Side-chain swaps in a nanobody against a Xaviernesmea DUF3168 protein

Our target is a DUF3168 domain-containing protein from Xaviernesmea, possibly a single domain of it: MSAAGPLQAALVAYLSADAPLTALIGAHGICDRLVPATTPRPYLRILDIDSRDISGDLMPLWEHGLRLLVVGPEGGHRVVETVAARLRLLLDNAALTLNGHHLASLACQSCRIRRDETLKGHVAELTLRAVTEPA

Our starting binder is a nanobody of 118 residues: QVKLEESGGGLVQAGGSLRLSCAASGRTSSIGDMGWFRQTPGKERELVAAINVNSGYTHYADSVKGRFTISRDNAKSTVYLQMNSLKPEDTAVYYCAADDADTYAEYWGPGTQVTVSS

Computed backbone of the complex, before any changes:
Amino acid sequence: MSAAGPLQAALVAYLSADAPLTALIGAHGICDRLVPATTPRPYLRILDIDSRDISGDLMPLWEHGLRLLVVGPEGGHRVVETVAARLRLLLDNAALTLNGHHLASLACQSCRIRRDETLKGHVAELTLRAVTEPA
Amino acid sequence: QVKLEESGGGLVQAGGSLRLSCAASGRTSSIGDMGWFRQTPGKERELVAAINVNSGYTHYADSVKGRFTISRDNAKSTVYLQMNSLKPEDTAVYYCAADDADTYAEYWGPGTQVTVSS
């Protein structure tokens, strides 16, 4: 059974509970769904979770690559940096409660900030690595 | 280049059920989210339900929670919307939508009419 769904649900719940983050992006600024064009910026989107089995002889383990995107307004480089910094602080080594699974590790691997021509704004793409095991 | 095609719309009495399907074709490997929007004349499209195709995580508009269920068949690159306990206010054109997680491009189907009579 894949931990990807429980992992995404736990991530959304964890981030939504952080008052400094929600002050930056609004109470509805975590977009775990298709994003309407009128969504106020900045907002945070979970792009995907890519999971693979890395089990050894004695331990069933799954590795998850998570891609998160902070979307800012035109000229919003500093706003995007601020949100990305809060996310990195929150997520590096975070302890999340997953339904039916145990999170063994969560680490931020990279953060790239750039202007995106499709979104017409500054974006920060964060990549994270999570390892899970059955509860 | 992703093409979305809806099916399953039609006329149904209040309290009835319909199941919408959305088949995705083309370069679908980087699609992250798929889902359904609906629109009535003179109003903007509103999100109804969405599913992350990799994690299976789902989201529903408050107005449809408990009545509508979104699901995916990964082998067929198809998303379904099971609509139960339909109400006249659910009458709308329902559009399938998808987002590319790599390019952030949006794709939309042509829409399918759902009409719920009282």
């Amino acid at each position: 059974m894949s931990a990807a769904g429980p992992l995404q649900a736990a991530l959304v719940a964890y981030l939504s509970a952080d008052a400094p983050l929600t002050a930056l992006i609004g109470a509805h600024g975590i977009c775990d769904r298709l994003v309407p064009a009128t969504t106020p910026r900045p907002y945070l989107r979970i792009l995907d979770i890519d999971s693979r089995d890395i089990s050894g002889d004695l331990m069933p383990l799954w590795e998850h690559g998570l891609r998160l995107l902070v979307v800012g307004p035109e000229g919003g480089h500093r706003v995007v940096e601020t949100v990305a910094a809060r996310l990195r602080l929150l997520l590096d080594n975070a302890a999340l409660t997953l339904n039916g699974h145990h999170l063994a590790s969560l680490a931020c691997q990279s953060c790239r900030i750039r202007r995106d021509e499709t979104l017409k704004g500054h974006v920060a793409e964060l990549t994270l690595r999570a390892v899970t095991e059955p509860a | 280049q992703v093409k979305l095609e809806e099916s399953g719309g039609g006329l149904v009495q209040a309290g009835g059920s319909l199941r919408l399907s959305c088949a995705a074709s083309g370069r679908t490997s980087s699609i992250g989210d798929m889902g359904w929007f609906r629109q009535t004349p003179g109003k903007e499209r509103e999100l109804v339900a969405a599913i992350n195709v990799n994690s299976g995580y789902t989201h529903y508009a408050d107005s449809v929670k408990g009545r509508f269920t979104i699901s995916r068949d990964n082998a067929k690159s198809t998303v379904y919307l099971q609509m139960n306990s339909l109400k006249p206010e659910d009458t709308a054109v329902y559009y399938c939508a998808a987002d590319d997680a790599d390019t952030y491009a949006e794709y939309w189907g042509p829409g399918t009419q759902v009409t719920v009579s009282s």

Numbering runs sequentially along each chain, with no antibody scheme. Every structure and every effect on binding here is a computed prediction, not a laboratory measurement.

The site on the target spans a helix carrying Ala4, Gly5, Gln8 and Ala9, a loop from Asp32 to Pro36, and a strand from Arg45 to Ile49, with Arg67, Leu69 and Arg114 on further strands. The binder's CDR2 meets the helix, CDR3 lies over the strands, and CDR1 and the framework reach the loop. Each variant makes one swap in the incumbent, our best design so far.

1. We log N54Q, and predicted affinity holds steady. In CDR2, the binder's Asn54 only grazes the target's Asp48 and Ile49. The longer glutamine rests against both and hydrogen-bonds to the Ile49 backbone, yet brings no net gain. The incumbent stays.

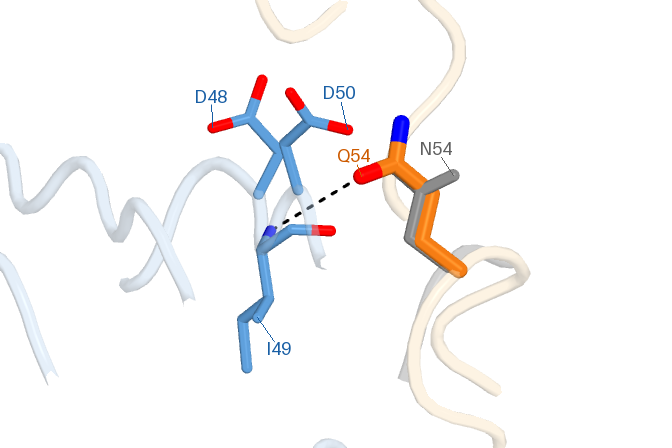
N54Q beside the target's Asp48, Ile49 and Asp50, with the old side chain gray, the new one orange and target residues blue. Each close-up shows one of several predicted models, with close polar atoms joined by dashes; a bond that most other predictions lack is treated as absent in the text.

2. With D33Q, the binder is expected to bind far less avidly. Its Asp33, in CDR1, lies against the target's Leu34 and forms a salt bridge with Arg45. Glutamine yields no reliable docked structure, so we cannot tell whether the lost charge is responsible. We keep the incumbent.

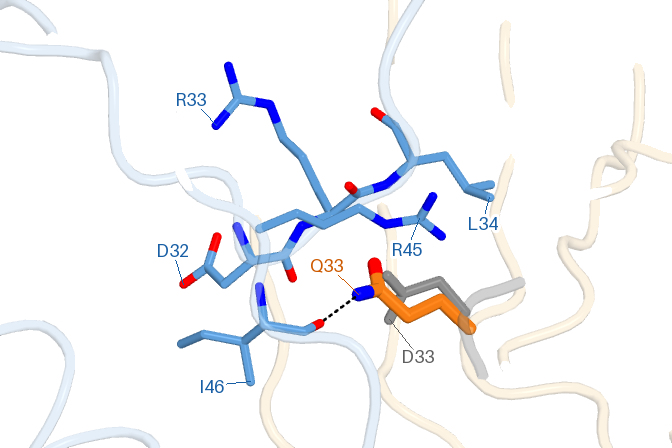
D33Q with the target's Asp32, Arg33, Leu34, Arg45 and Ile46.

3. Under N54K, the modelled interaction is essentially unaffected. Lysine replaces asparagine's glancing contact with salt bridges to the target's Asp48 and Asp50. Those attractions may only repay the cost of stripping water from the charges. The incumbent stands.

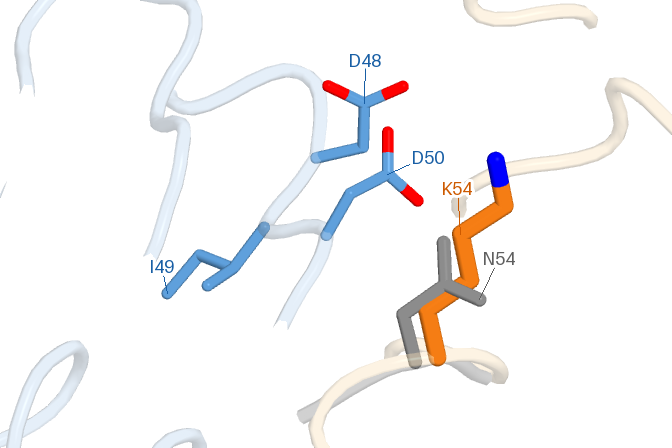
N54K beside the target's Asp48, Ile49 and Asp50.

4. For Y57R, predicted binding points steeply downward. The binder's Tyr57, in CDR2, covers the target's Gln8 and Ala9, and both touches and hydrogen-bonds to Asp32. With arginine, the complex cannot be placed with confidence. Perhaps a long polar chain suits this helix surface poorly. We set it aside.

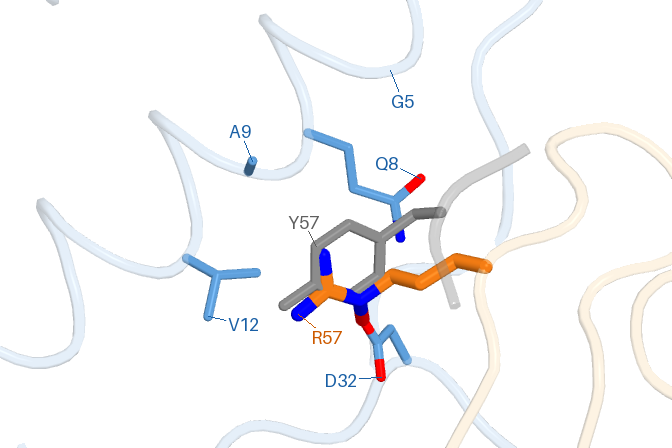
Y57R with the target's Gly5, Gln8, Ala9, Val12 and Asp32.

5. The A101P variant is predicted to bind worse, and we drop it. In CDR3, the binder's Ala101 touches the target's Leu47 and Asp48, and its backbone hydrogen-bonds to Arg67. Proline keeps only the Leu47 contact, and binder Ser55 loses its backbone bond to target Gly5. The rigid ring plausibly shifts how the binder sits.

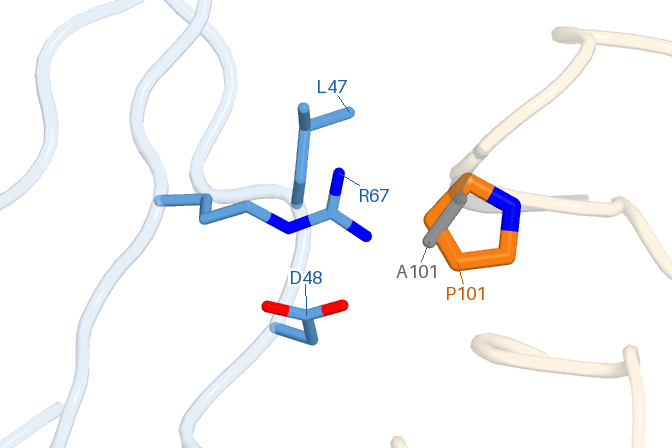
A101P beside the target's Leu47, Asp48 and Arg67.

6. We log D33Y, and predicted affinity improves. The binder gives up its aspartate's salt bridge to target Arg45, so that pairing is dispensable. Tyrosine lies against the target's Asp32, Arg33 and Leu34 and hydrogen-bonds to Gln8 and the Ile46 backbone. A broad ring with a polar tip seems to fill this space as neither aspartate nor glutamine can. This becomes the incumbent.

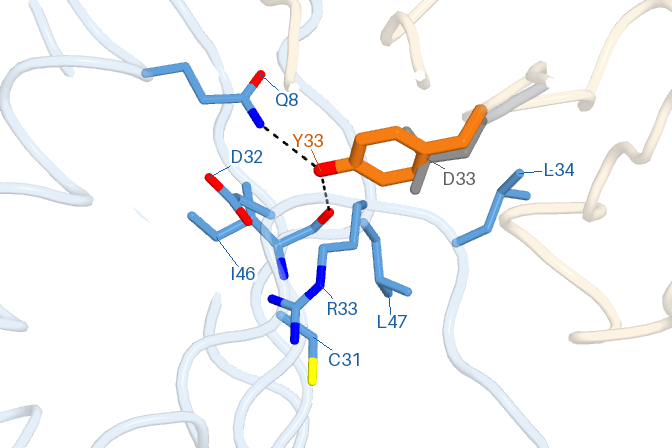
D33Y among the target's Gln8, Asp32, Arg33, Leu34 and Ile46.

7. With N54T, the model has the binder holding on more avidly. Where asparagine barely reaches, threonine sits against the target's Asp48 and hydrogen-bonds to the Ile49 backbone. Binder Tyr33 also settles against target Arg45 and Ile46, and binder Asn52 bonds to target Gln8. Glutamine made the same Ile49 bond in the starting design without benefit, so threonine's compact shape may be what counts. We carry it forward.

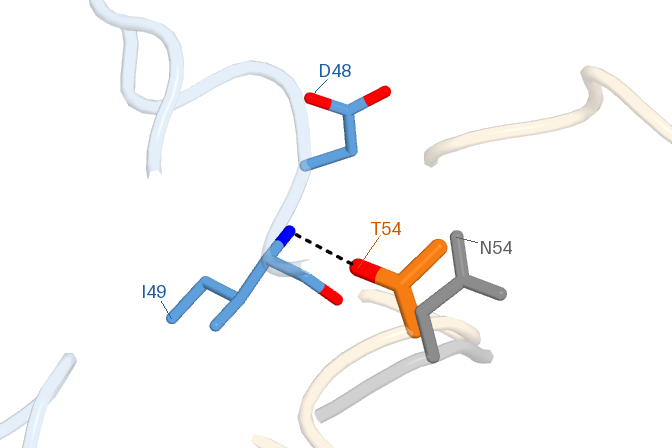
N54T beside the target's Asp48 and Ile49.

8. Under E106M, the computed interaction is favoured. The binder's Glu106, in CDR3, only brushes the target's Val35. Methionine nestles against Leu34 and Val35, and the binder's framework Phe37 now meets target Pro36. This greasy stretch of loop probably prefers a nonpolar partner to a carboxylate. Met106 joins Tyr33 and Thr54 in the incumbent.

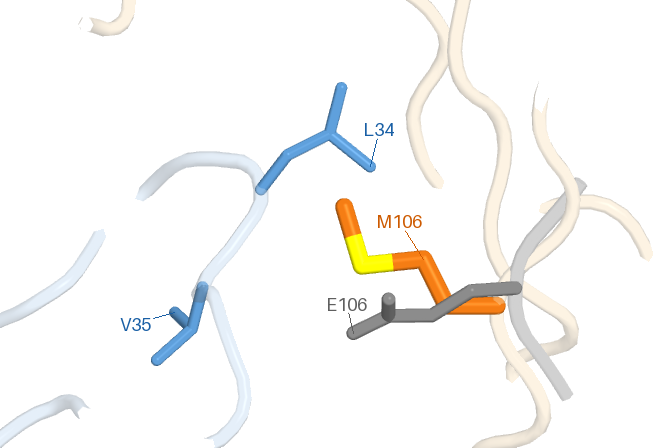
E106M beside the target's Leu34 and Val35.

9. For S55R, expected binding falls sharply. The binder's Ser55, in CDR2, tucks against the target's Ala4 and Ile49, hydrogen-bonds to Gln8, and bonds backbone to backbone with Gly5. Arginine gives no trustworthy complex, most likely because the niche is too small. The incumbent stays.

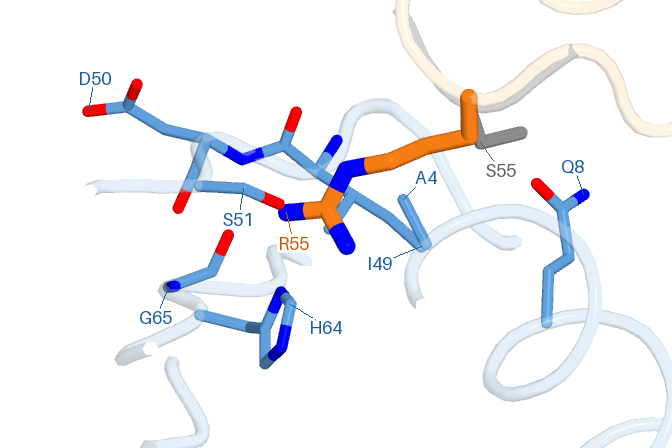
S55R laid onto the earlier design's pose, with the target's Ala4, Gln8, Ile49 and Asp50.

10. The S55N variant binds worse in the prediction, so we discard it. Asparagine still touches the target's Ala4 and Gly5 and bonds to Gln8, but loses serine's Ile49 contact and backbone bond to Gly5. Binder Tyr33 also parts from target Arg45. Even modest extra bulk appears to disturb the fit.

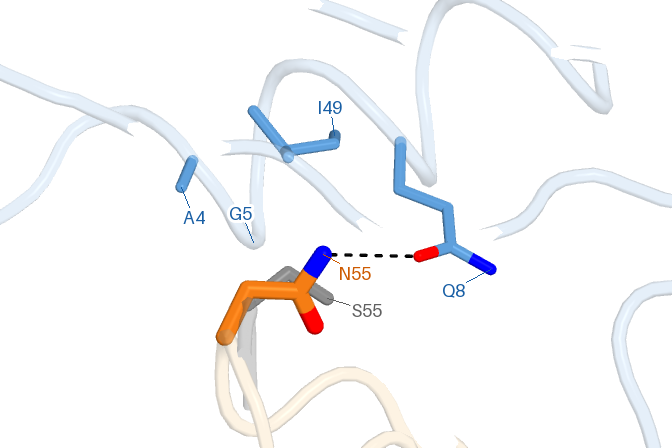
S55N with the target's Ala4, Gly5, Gln8 and Ile49.

11. We log Y57G, and predicted affinity is roughly maintained. The ring's contacts with the target's Gln8, Ala9 and Asp32 vanish, leaving glycine to skim Gly5 and Gln8. Binder His59 picks up target Asp32, which may compensate. The ring seems less necessary than its contacts suggest, but without a gain the incumbent keeps Tyr57.

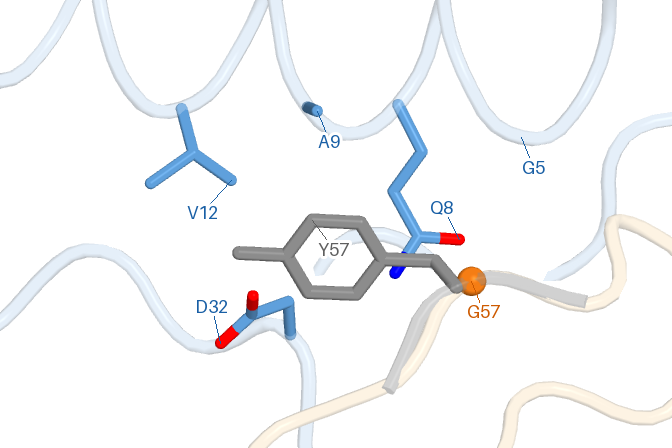
Y57G with the target's Gly5, Gln8, Ala9, Val12 and Asp32.

12. With Y57R, now made in the current incumbent, the binder is again expected to bind far less avidly. No dependable structure shows what replaces tyrosine's contacts with the target's Gln8, Ala9 and Asp32. Since glycine is tolerated, arginine itself is the likelier problem than the missing ring. We leave it behind.

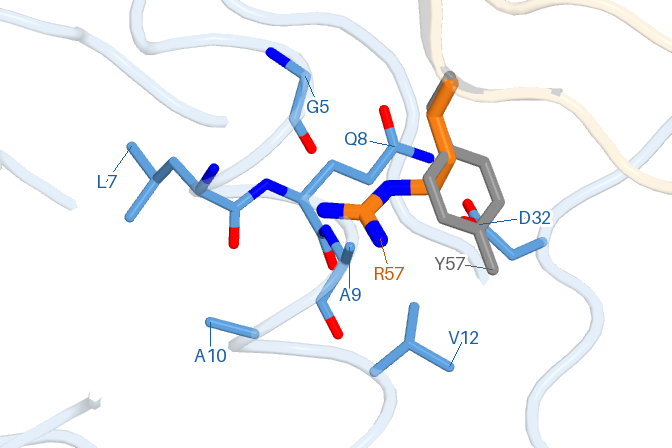
Y57R laid onto the earlier design's pose, with the target's Gly5, Gln8, Ala9, Val12 and Asp32.

13. Under T54R, the modelled interaction is disfavoured. Arginine hardly meets the target's Asp48 and Ile49, and threonine's bond to the Ile49 backbone is gone. Binder Asn52 also loses its bond to the backbone of target Leu47. As with lysine, nearby acids do not make a positive charge pay. Thr54 stays.

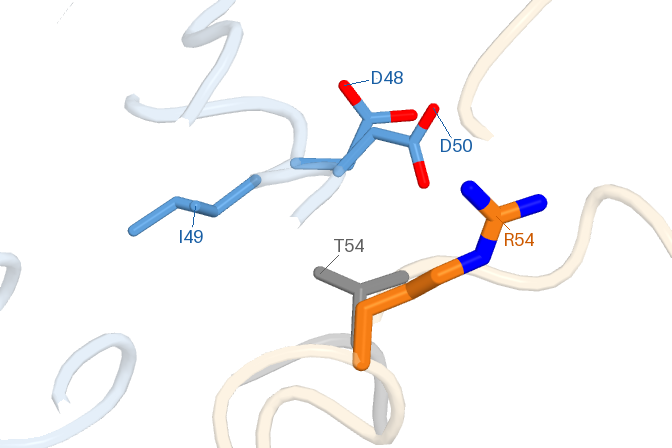
T54R beside the target's Asp48, Ile49 and Asp50.

14. For N52D, the direction of predicted binding is far downward. The binder's Asn52, in CDR2, hydrogen-bonds to the target's Gln8 and Leu47 backbone, whereas aspartate gives no credible docking. It has a similar shape but cannot donate a hydrogen bond, and would presumably bring negative charge near target Asp48. We retain Asn52.

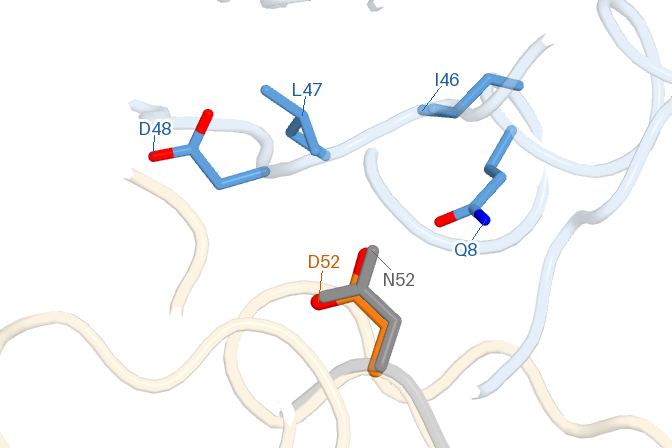
N52D laid onto the earlier design's pose, with the target's Gln8, Ile46, Leu47 and Asp48.

15. The Y57Q variant is predicted to bind far worse, and we drop it. Tyrosine rests on the target's Gln8, Ala9 and Asp32, while glutamine leaves the complex unresolved. Because glutamine is neutral, charge alone cannot explain this position. A flexible polar chain may be worse here than none.

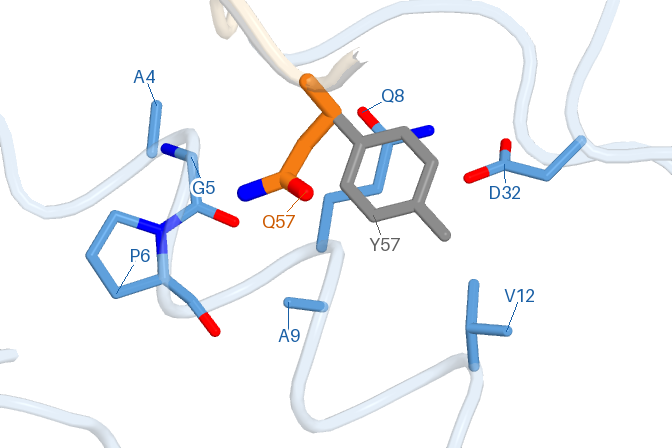
Y57Q laid onto the earlier design's pose, with the target's Gly5, Gln8, Ala9, Val12 and Asp32.

16. We log A98G, and computed affinity is about unchanged. At this CDR3 position, alanine and glycine alike only graze the target's Leu34. Binder Thr103 loses a backbone bond to target Thr118, while binder Asp102 moves away from the like-charged target Asp48. These shifts may cancel. The incumbent stands.

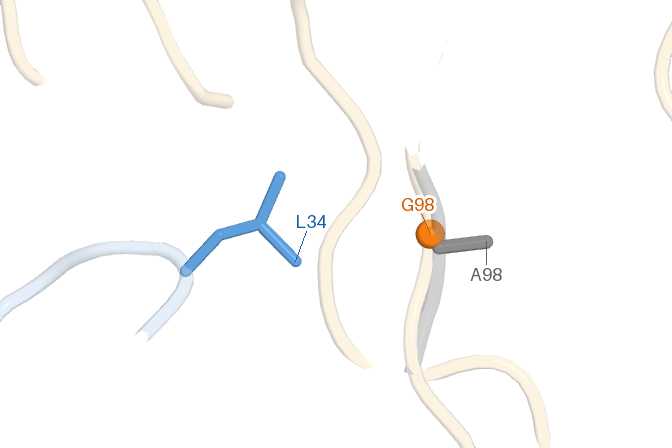
A98G beside the target's Leu34.

17. With G32R, the binder is modelled to bind less avidly. Its Gly32, in CDR1, scarcely touches the target's Leu47. Arginine reaches Leu47 and forms a salt bridge with Asp48, but also approaches the positive Arg67. Binder Ala101 loses its hold on target Asp48 and Arg67. Repulsion and crowding probably outweigh the new bridge, and Gly32 stays.

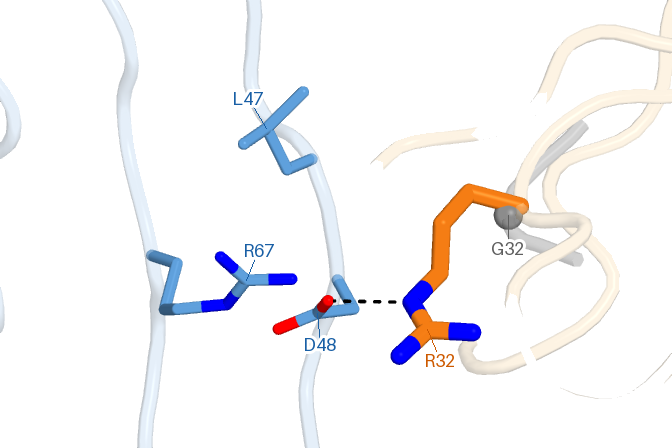
G32R with the target's Leu47, Asp48 and Arg67.

The best design overall carries D33Y, N54T and E106M. It is predicted to bind far better than the start, with a confidently modelled interface: QVKLEESGGGLVQAGGSLRLSCAASGRTSSIGYMGWFRQTPGKERELVAAINVTSGYTHYADSVKGRFTISRDNAKSTVYLQMNSLKPEDTAVYYCAADDADTYAMYWGPGTQVTVSS

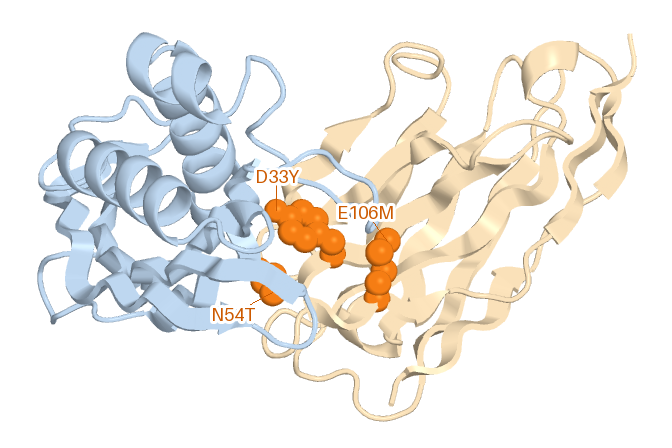
The whole final complex, target pale blue and binder pale orange, with side chains that differ from the start as orange spheres.

So what does this target want? The predictions favour tyrosine at binder position 33, bridging the target's helix, loop and strand, and nonpolar methionine at 106 against target Leu34 and Val35. In CDR2 they favour small, neutral hydrogen-bonding residues: Asn52, Thr54 and Ser55, which engage the target's Gln8 and exposed backbone.

The modelled interface also rests on salt bridges from binder Asp99 and Asp102 to target Arg45 and Arg67, and on binder Tyr104 against target Leu69 and Leu119, although no swap tests these.

The predictions argue against proline at binder position 101, aspartate at 52, glutamine at 33, extra bulk at 55, and arginine or glutamine at 57, where tyrosine or glycine serves. Adding positive charge at 32 or 54 to court the target's acids brings no predicted gain. Close fit and well-placed hydrogen bonds appear to count for more.